Client: How does a binder grip a mostly helical surface where greasy side chains lie among lysines and glutamates? My target is a BolA family transcriptional regulator from a Rickettsiales bacterium, and my binder is a nanobody.

The target sequence is: MLEKKRIEEILNISFAPSFLQVIDNSKDHEGHVGVKGNHGETHFYIKMNSDLFKQLNKVQMHQKVYTVLKEEFDRGLHAVQLDLN

The starting nanobody is: QVQLVESGGGLAQAGGSLRLSCAASGRSISTYNVAWFRQPPGKEREFVAAGRSRSGATYYADSVKGRFTISRDNAKNTVYLQMNSLKPEDTAVYYCAAVLGILILRPEYFDYWGQGTQVTVSS

This is the structural model for those sequences.
Amino acid sequence: MLEKKRIEEILNISFAPSFLQVIDNSKDHEGHVGVKGNHGETHFYIKMNSDLFKQLNKVQMHQKVYTVLKEEFDRGLHAVQLDLN
Amino acid sequence: QVQLVESGGGLAQAGGSLRLSCAASGRSISTYNVAWFRQPPGKEREFVAAGRSRSGATYYADSVKGRFTISRDNAKNTVYLQMNSLKPEDTAVYYCAAVLGILILRPEYFDYWGQGTQVTVSS
């Protein structure tokens, strides 16, 4: 699956981060395999540092990331854990 | 406020080249992320190319990668789109756009737009 690569590309384009780590934790939360849509949930951990977060509080940073990843959520991304600075 | 005016459109043959210009005024374009979008007949506006402020990183739609090049000349306050190996499917109105800060390659996230320039590529 290339979902991790899409997320990395999107975040690099949008935030030009000085640090980016995307970890696919989906199998830690997957309930079943072989059912359409996995039954389980796609879960990613994202640690990201960006100068574009300057002057934003954590809520604002999270909102920006959710906006940027909207299409991935529409496509089935269930959850992200964010560590933003 | 920055104002954007496109020029350089016209009629080209398949396999030909055109260079589009986007002249900025009111403010320096150097601080903006810039992009070209196009609207083919009967279709929605679609992303073509973008250039990030500061880093100068560039991004291209797959359909134009290797054929089109975005560039800017800060001294002339102008953004360019060099269009090589043109195809009939490149026929569209081309728009220059600009935004500060976070770069999302979708039209609704750009604040400043030109009026567009028509590019027609015949077979």

Consultant: It has to cover nonpolar surface while leaving charges and backbone polar groups with either water or a partner. Every structure and outcome here is computed, with each verdict drawn from a model's assessment of the interface and none from an experiment. Numbering runs sequentially along each chain, without an antibody scheme.

Client: What does the first trial, L105I in CDR3, do?

Consultant: Predicted affinity is far lower, so the starting design remains the reference, the best so far. Binder L105 rests against target I13, whereas the isoleucine variant cannot be placed reliably on the target. The two residues are isomers, which suggests that shape matters here as well as hydrophobicity.

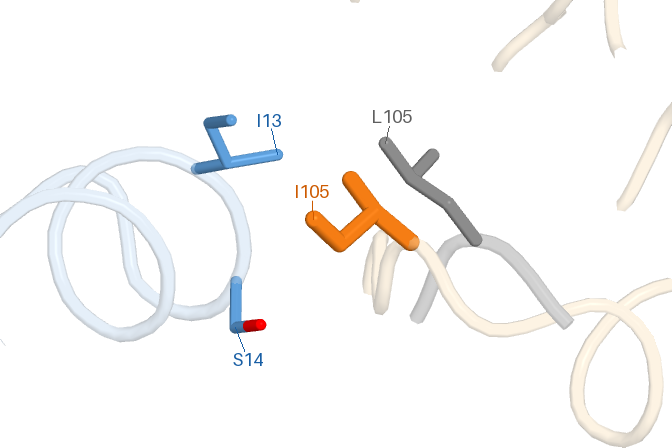
L105I beside target I13 and S14, with the old side chain in gray, the new one in orange and target residues in blue. In every panel, a dashed line is a polar contact in that particular model; the text counts only contacts that most of the models share.

Client: What about Y109G, further along CDR3?

Consultant: The calculation favors it, and it becomes the reference. The tyrosine lies against target T67, while glycine makes no lasting contact. However, binder R106 gains a hydrogen bond to the backbone of T67. Removing the ring may give the loop the room or flexibility to bring that arginine into place.

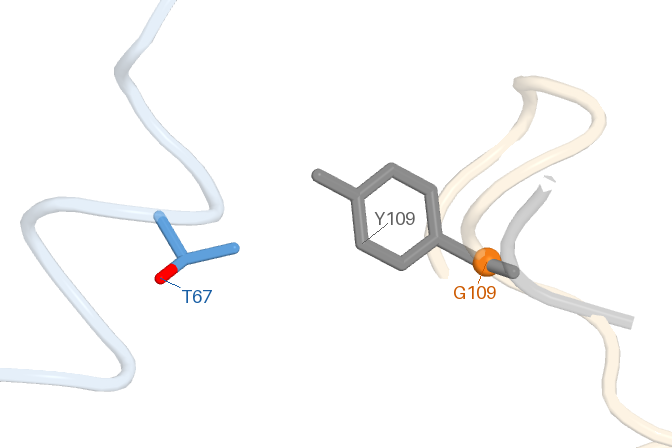
Y109G shown with target T67.

Client: And L105I again, now with G109 present?

Consultant: It is a large predicted loss here too. The leucine's contact with target I13 gives way to an uncertain binding arrangement, so the glycine does not rescue this mutation.

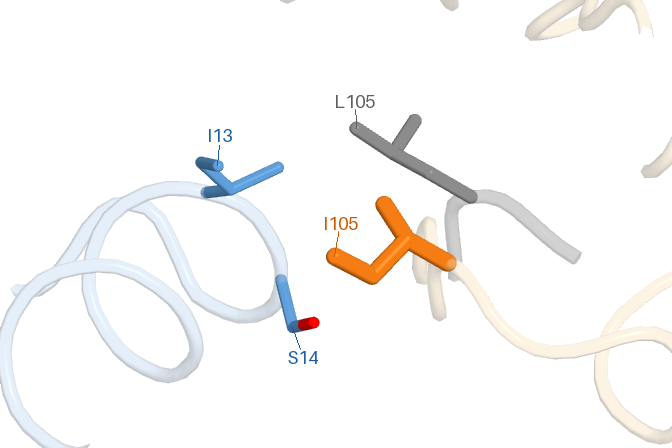
L105I in the G109 design, near target I13 and S14.

Client: Suppose that position becomes aromatic, with L105F?

Consultant: That is strongly disfavored, and L105 stays. With a ring replacing the leucine that meets target I13, the prediction finds no dependable complex. Both replacements are nonpolar, so I infer a preference for leucine's shape in these designs, though the contacts do not show why.

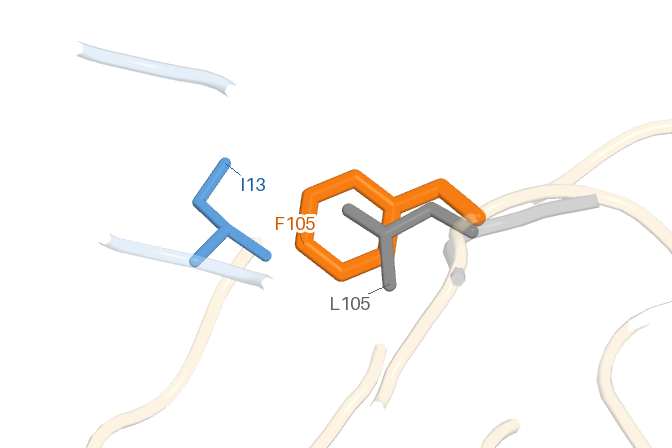
L105F near target I13, with the variant overlaid on the earlier design's pose.

Client: Moving to CDR2, how does Y59L fare?

Consultant: It brings a predicted gain, and the reference now carries L59 and G109. Tyrosine touches target I13, while leucine reaches both I10 and I13. A branched aliphatic side chain may nest against those helical isoleucines better than a flat ring does.

The surrounding interface also shifts. Binder R52 picks up contact with target I13, binder L103 with target S14, and binder I104 trades target V68 for T67. Binder I102 loses target S14, and binder L105 loses target I13. Some of the benefit could come from this resettling.

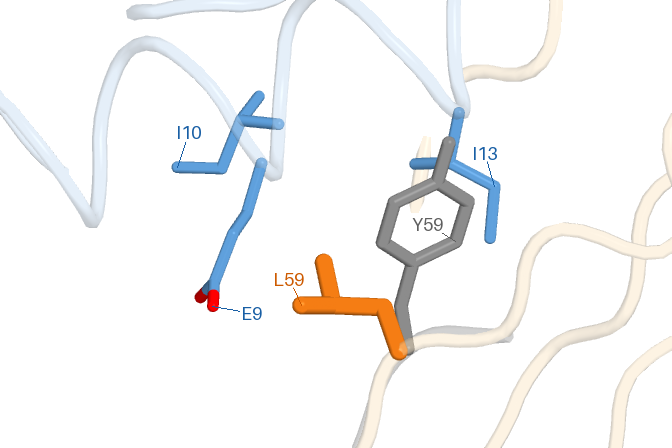
Y59L with target E9, I10 and I13, the old binder overlaid on the new pose.

Client: R52K, also in CDR2, keeps the positive charge. What happens?

Consultant: Predicted affinity drops sharply. In the reference, binder R52 hydrogen bonds to the backbone of target I13 and S14 and leans against I13 and A16. The lysine variant has no trustworthy placement. Arginine's flat guanidinium group can span neighboring backbone carbonyls, a geometry that lysine's amine probably cannot reproduce.

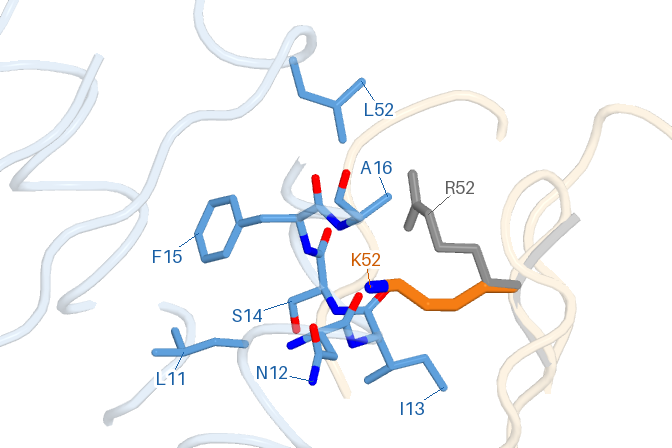
R52K overlaid on the earlier design's pose, with target residues including I13, S14 and A16.

Client: Back in CDR3, what does I102F give?

Consultant: A large predicted loss. Binder I102 sits against target F15, L52 and K64. Phenylalanine keeps those partners and adds target F53 and L56, but binder I104 loses target T67. The ring may reach further at the cost of how the loop sits. Touching more of the target need not mean fitting it better.

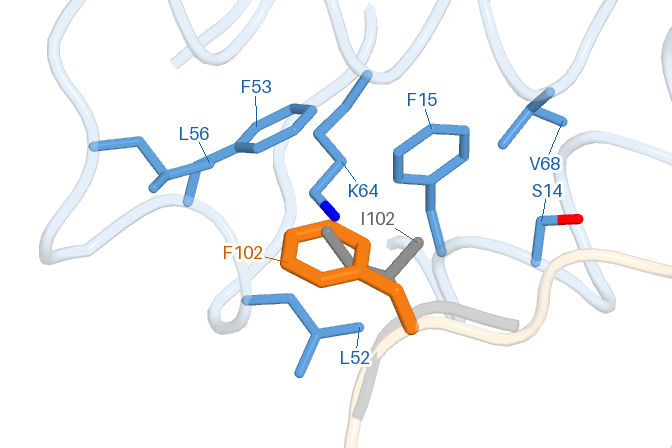
I102F among target F15, L52, F53, L56 and K64.

Client: And its neighbor, with L103D?

Consultant: The calculation heavily disfavors it. Binder L103 lies against target I13 and S14, and its main chain hydrogen bonds with S14, including a backbone-to-backbone link. With aspartate, the model cannot settle on a complex. Aspartate has the same backbone groups, so the likely trouble is a short, charged side chain that is costly to strip of water beside I13.

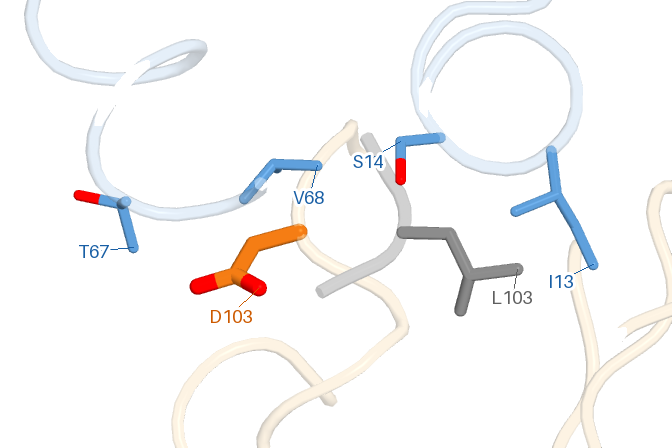
L103D with target I13, S14, T67 and V68.

Client: How about I104N, polar but uncharged?

Consultant: Predicted affinity is lower, and the reference stands. The isoleucine in CDR3 presses against target T67, which asparagine only grazes, and binder R106 also loses its contact with target K70. A nonpolar side chain may cover the threonine's methyl group better and help steady this stretch of loop.

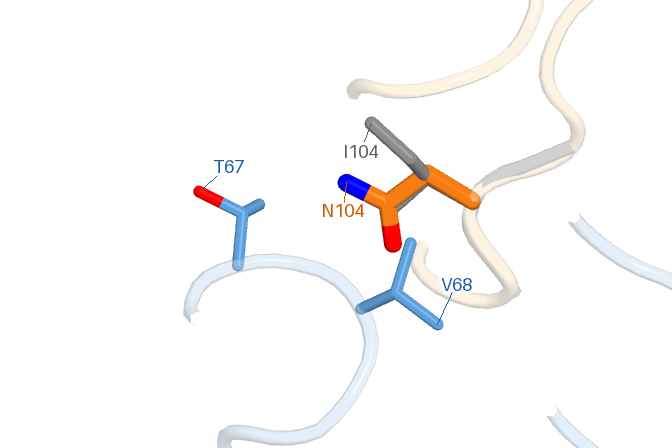
I104N beside target T67 and V68.

Client: What if CDR2 takes a small hydrophobic residue, R52V?

Consultant: The predicted loss is large, and the binder's position becomes uncertain. Valine's side chain has neither the reach nor the donors for arginine's hydrogen bonds to the backbone of target I13 and S14, which plausibly accounts for the result.

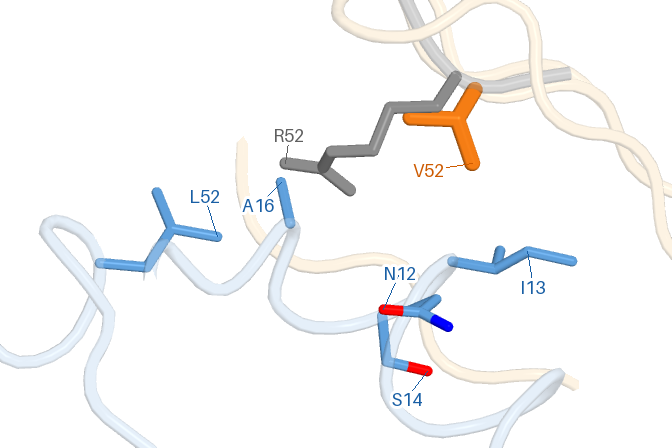
R52V near target N12, I13, S14 and A16.

Client: What does proline do in CDR3, as I102P?

Consultant: It is strongly disfavored. Isoleucine's contacts with target F15, L52 and K64 give way to a complex too uncertain to interpret. Proline is shorter and restricts the backbone, so it could both underfill the site and distort the loop next to binder L103.

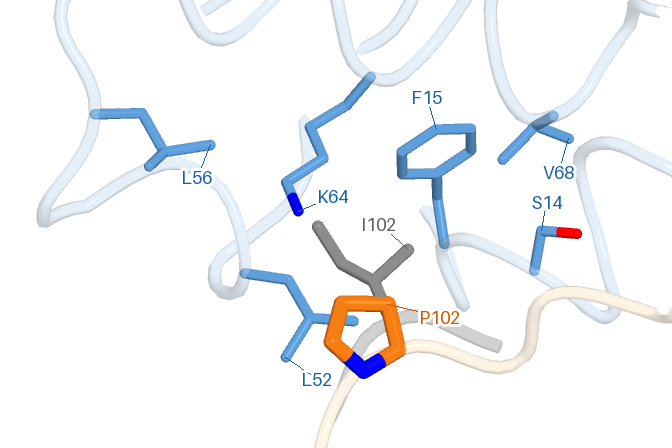
I102P overlaid on the earlier design's pose, with target residues including F15, L52 and K64.

Client: Tyrosine is large and can donate a hydrogen bond. How does R52Y come out?

Consultant: Far lower in predicted affinity, with no convincing placement on the target. A hydroxyl on a rigid ring seems a poor substitute for the flexible arm and guanidinium that engage the backbone of target I13 and S14.

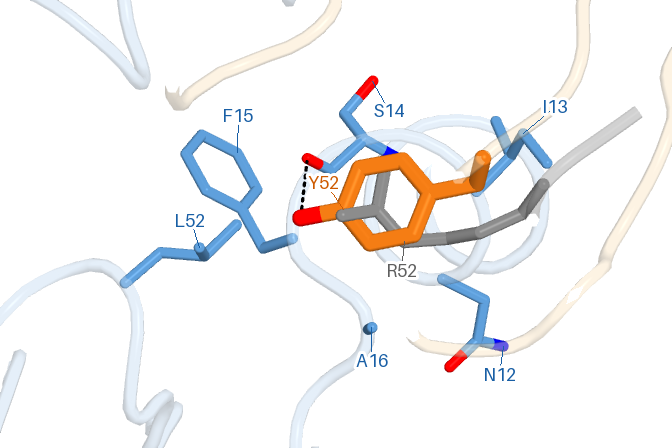
R52Y beside target I13, S14, F15 and A16.

Client: And the arginine in CDR3, with R106T?

Consultant: That trial is a predicted loss. Binder R106 forms a salt bridge with target E71, hydrogen bonds to the backbone of target T67, and lies along K70 and E71. Threonine keeps no consistent hold on the target, presumably because it is too short to reach and has no charge to pair with the glutamate.

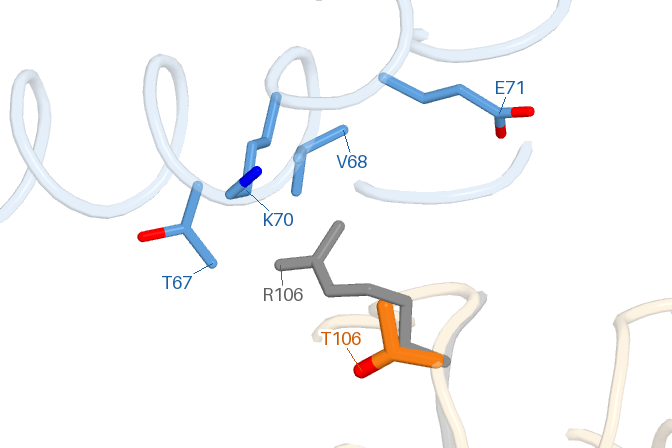
R106T with target T67, V68, K70 and E71.

Client: What is the verdict on I102Y?

Consultant: The calculation disfavors it by a wide margin. Tyrosine retains isoleucine's contacts with target F15, L52 and K64 and adds a hydrogen bond to the backbone of target L52. The contacts alone do not explain the outcome, although an awkward fit for the ring would agree with the phenylalanine trial.

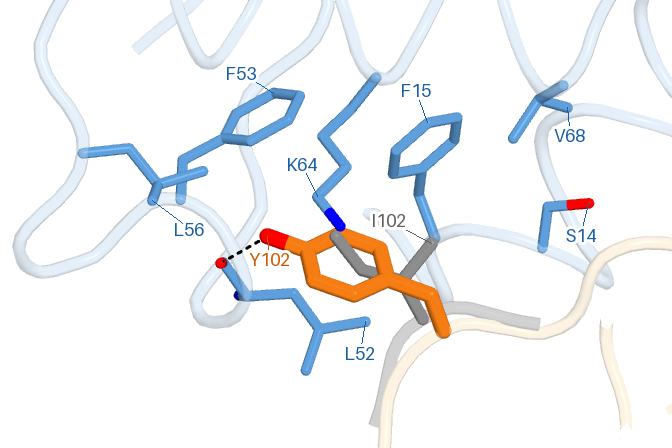
I102Y among target residues including F15, L52 and K64.

Client: And tryptophan there, I102W?

Consultant: Predicted affinity is much lower. Tryptophan extends beyond isoleucine's partners to target F53 and L56, but binder L103 loses its backbone-to-backbone hydrogen bond and its packing with target S14. The bulky ring appears to push its neighbor out of position.

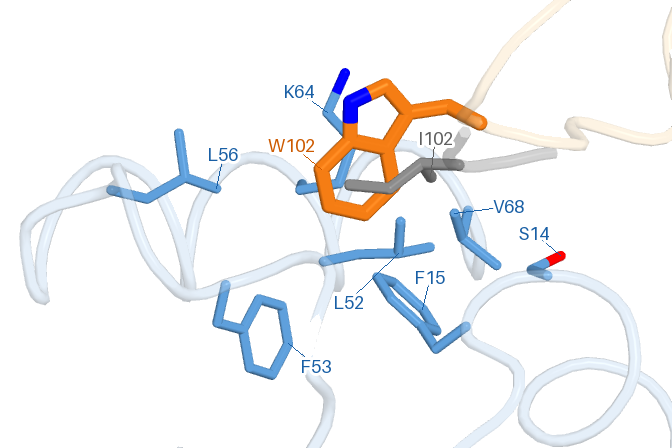
I102W with target S14, F15, L52, F53, L56 and K64.

Client: What about reversing a charge in CDR2, with R52D?

Consultant: It gives a large predicted loss. Arginine's bonds to the backbone of target I13 and S14 have no clear replacement, since the variant cannot be positioned with confidence. Aspartate would offer acceptors to carbonyls that need donors, and like the other substitutions here it lacks the guanidinium.

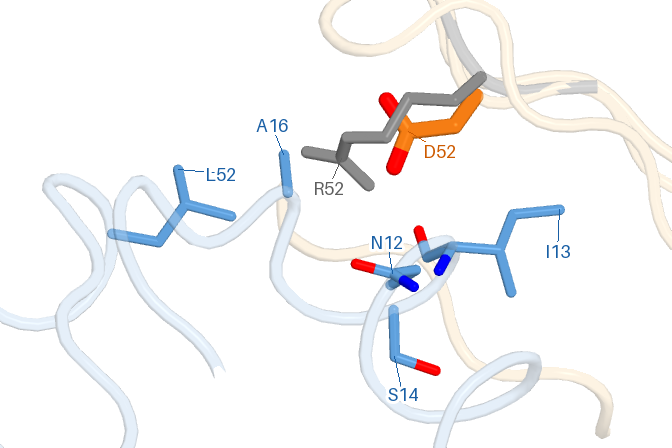
R52D overlaid on the earlier design's pose, near target N12, I13, S14 and A16.

Client: In the same loop, how does L59S compare with the reference?

Consultant: It is disfavored, so L59 stays. Serine still touches target I13 but loses leucine's contact with target I10. Tyrosine also lacks that contact, which supports the idea that leucine's value lies in covering both isoleucines.

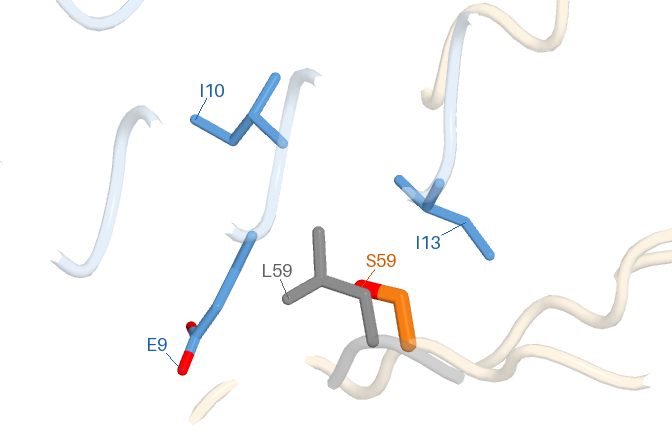
L59S beside target E9, I10 and I13.

Client: Which design is best overall?

Consultant: The one carrying Y109G and Y59L. Its predicted affinity is far higher than the starting design's, and its interface is modelled with confidence.

Its sequence is: QVQLVESGGGLAQAGGSLRLSCAASGRSISTYNVAWFRQPPGKEREFVAAGRSRSGATLYADSVKGRFTISRDNAKNTVYLQMNSLKPEDTAVYYCAAVLGILILRPEGFDYWGQGTQVTVSS

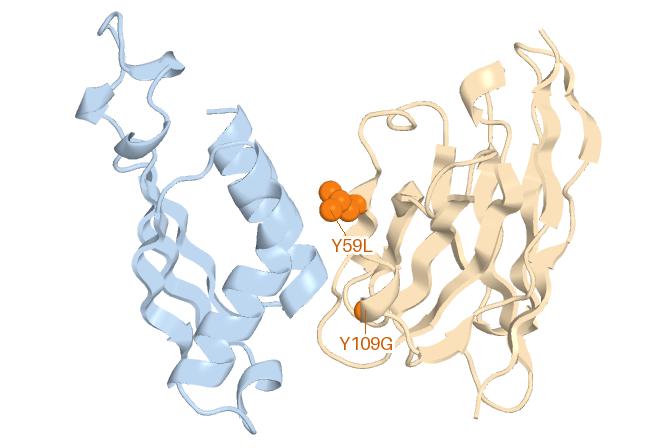
The whole final complex, with the target in pale blue, the binder in pale orange and the changes Y59L and Y109G as orange spheres.

Client: So what does this target want from a binder?

Consultant: The predictions favor medium-sized aliphatic side chains on its nonpolar surface, with arginines serving the nearby polar groups. In CDR2, that means R52 donating hydrogen bonds to the backbone of target I13 and S14, and L59 covering target I10 and I13. In CDR3, I102 fits against target F15, L52 and K64, while binder L103 combines packing with main-chain bonds to target S14. Binder I104 covers target T67, and binder R106 links the T67 backbone to target E71.

At binder position 109, glycine is favored over tyrosine despite making no steady contact. Binder L105 is the cautious choice, although it no longer touches target I13 and its alternatives come only from trials before Y59L. On the binder, the predictions argue against aromatics or proline at 102, the polar or charged replacements tried at 59, 103 and 104, and giving up either arginine, even for lysine at 52.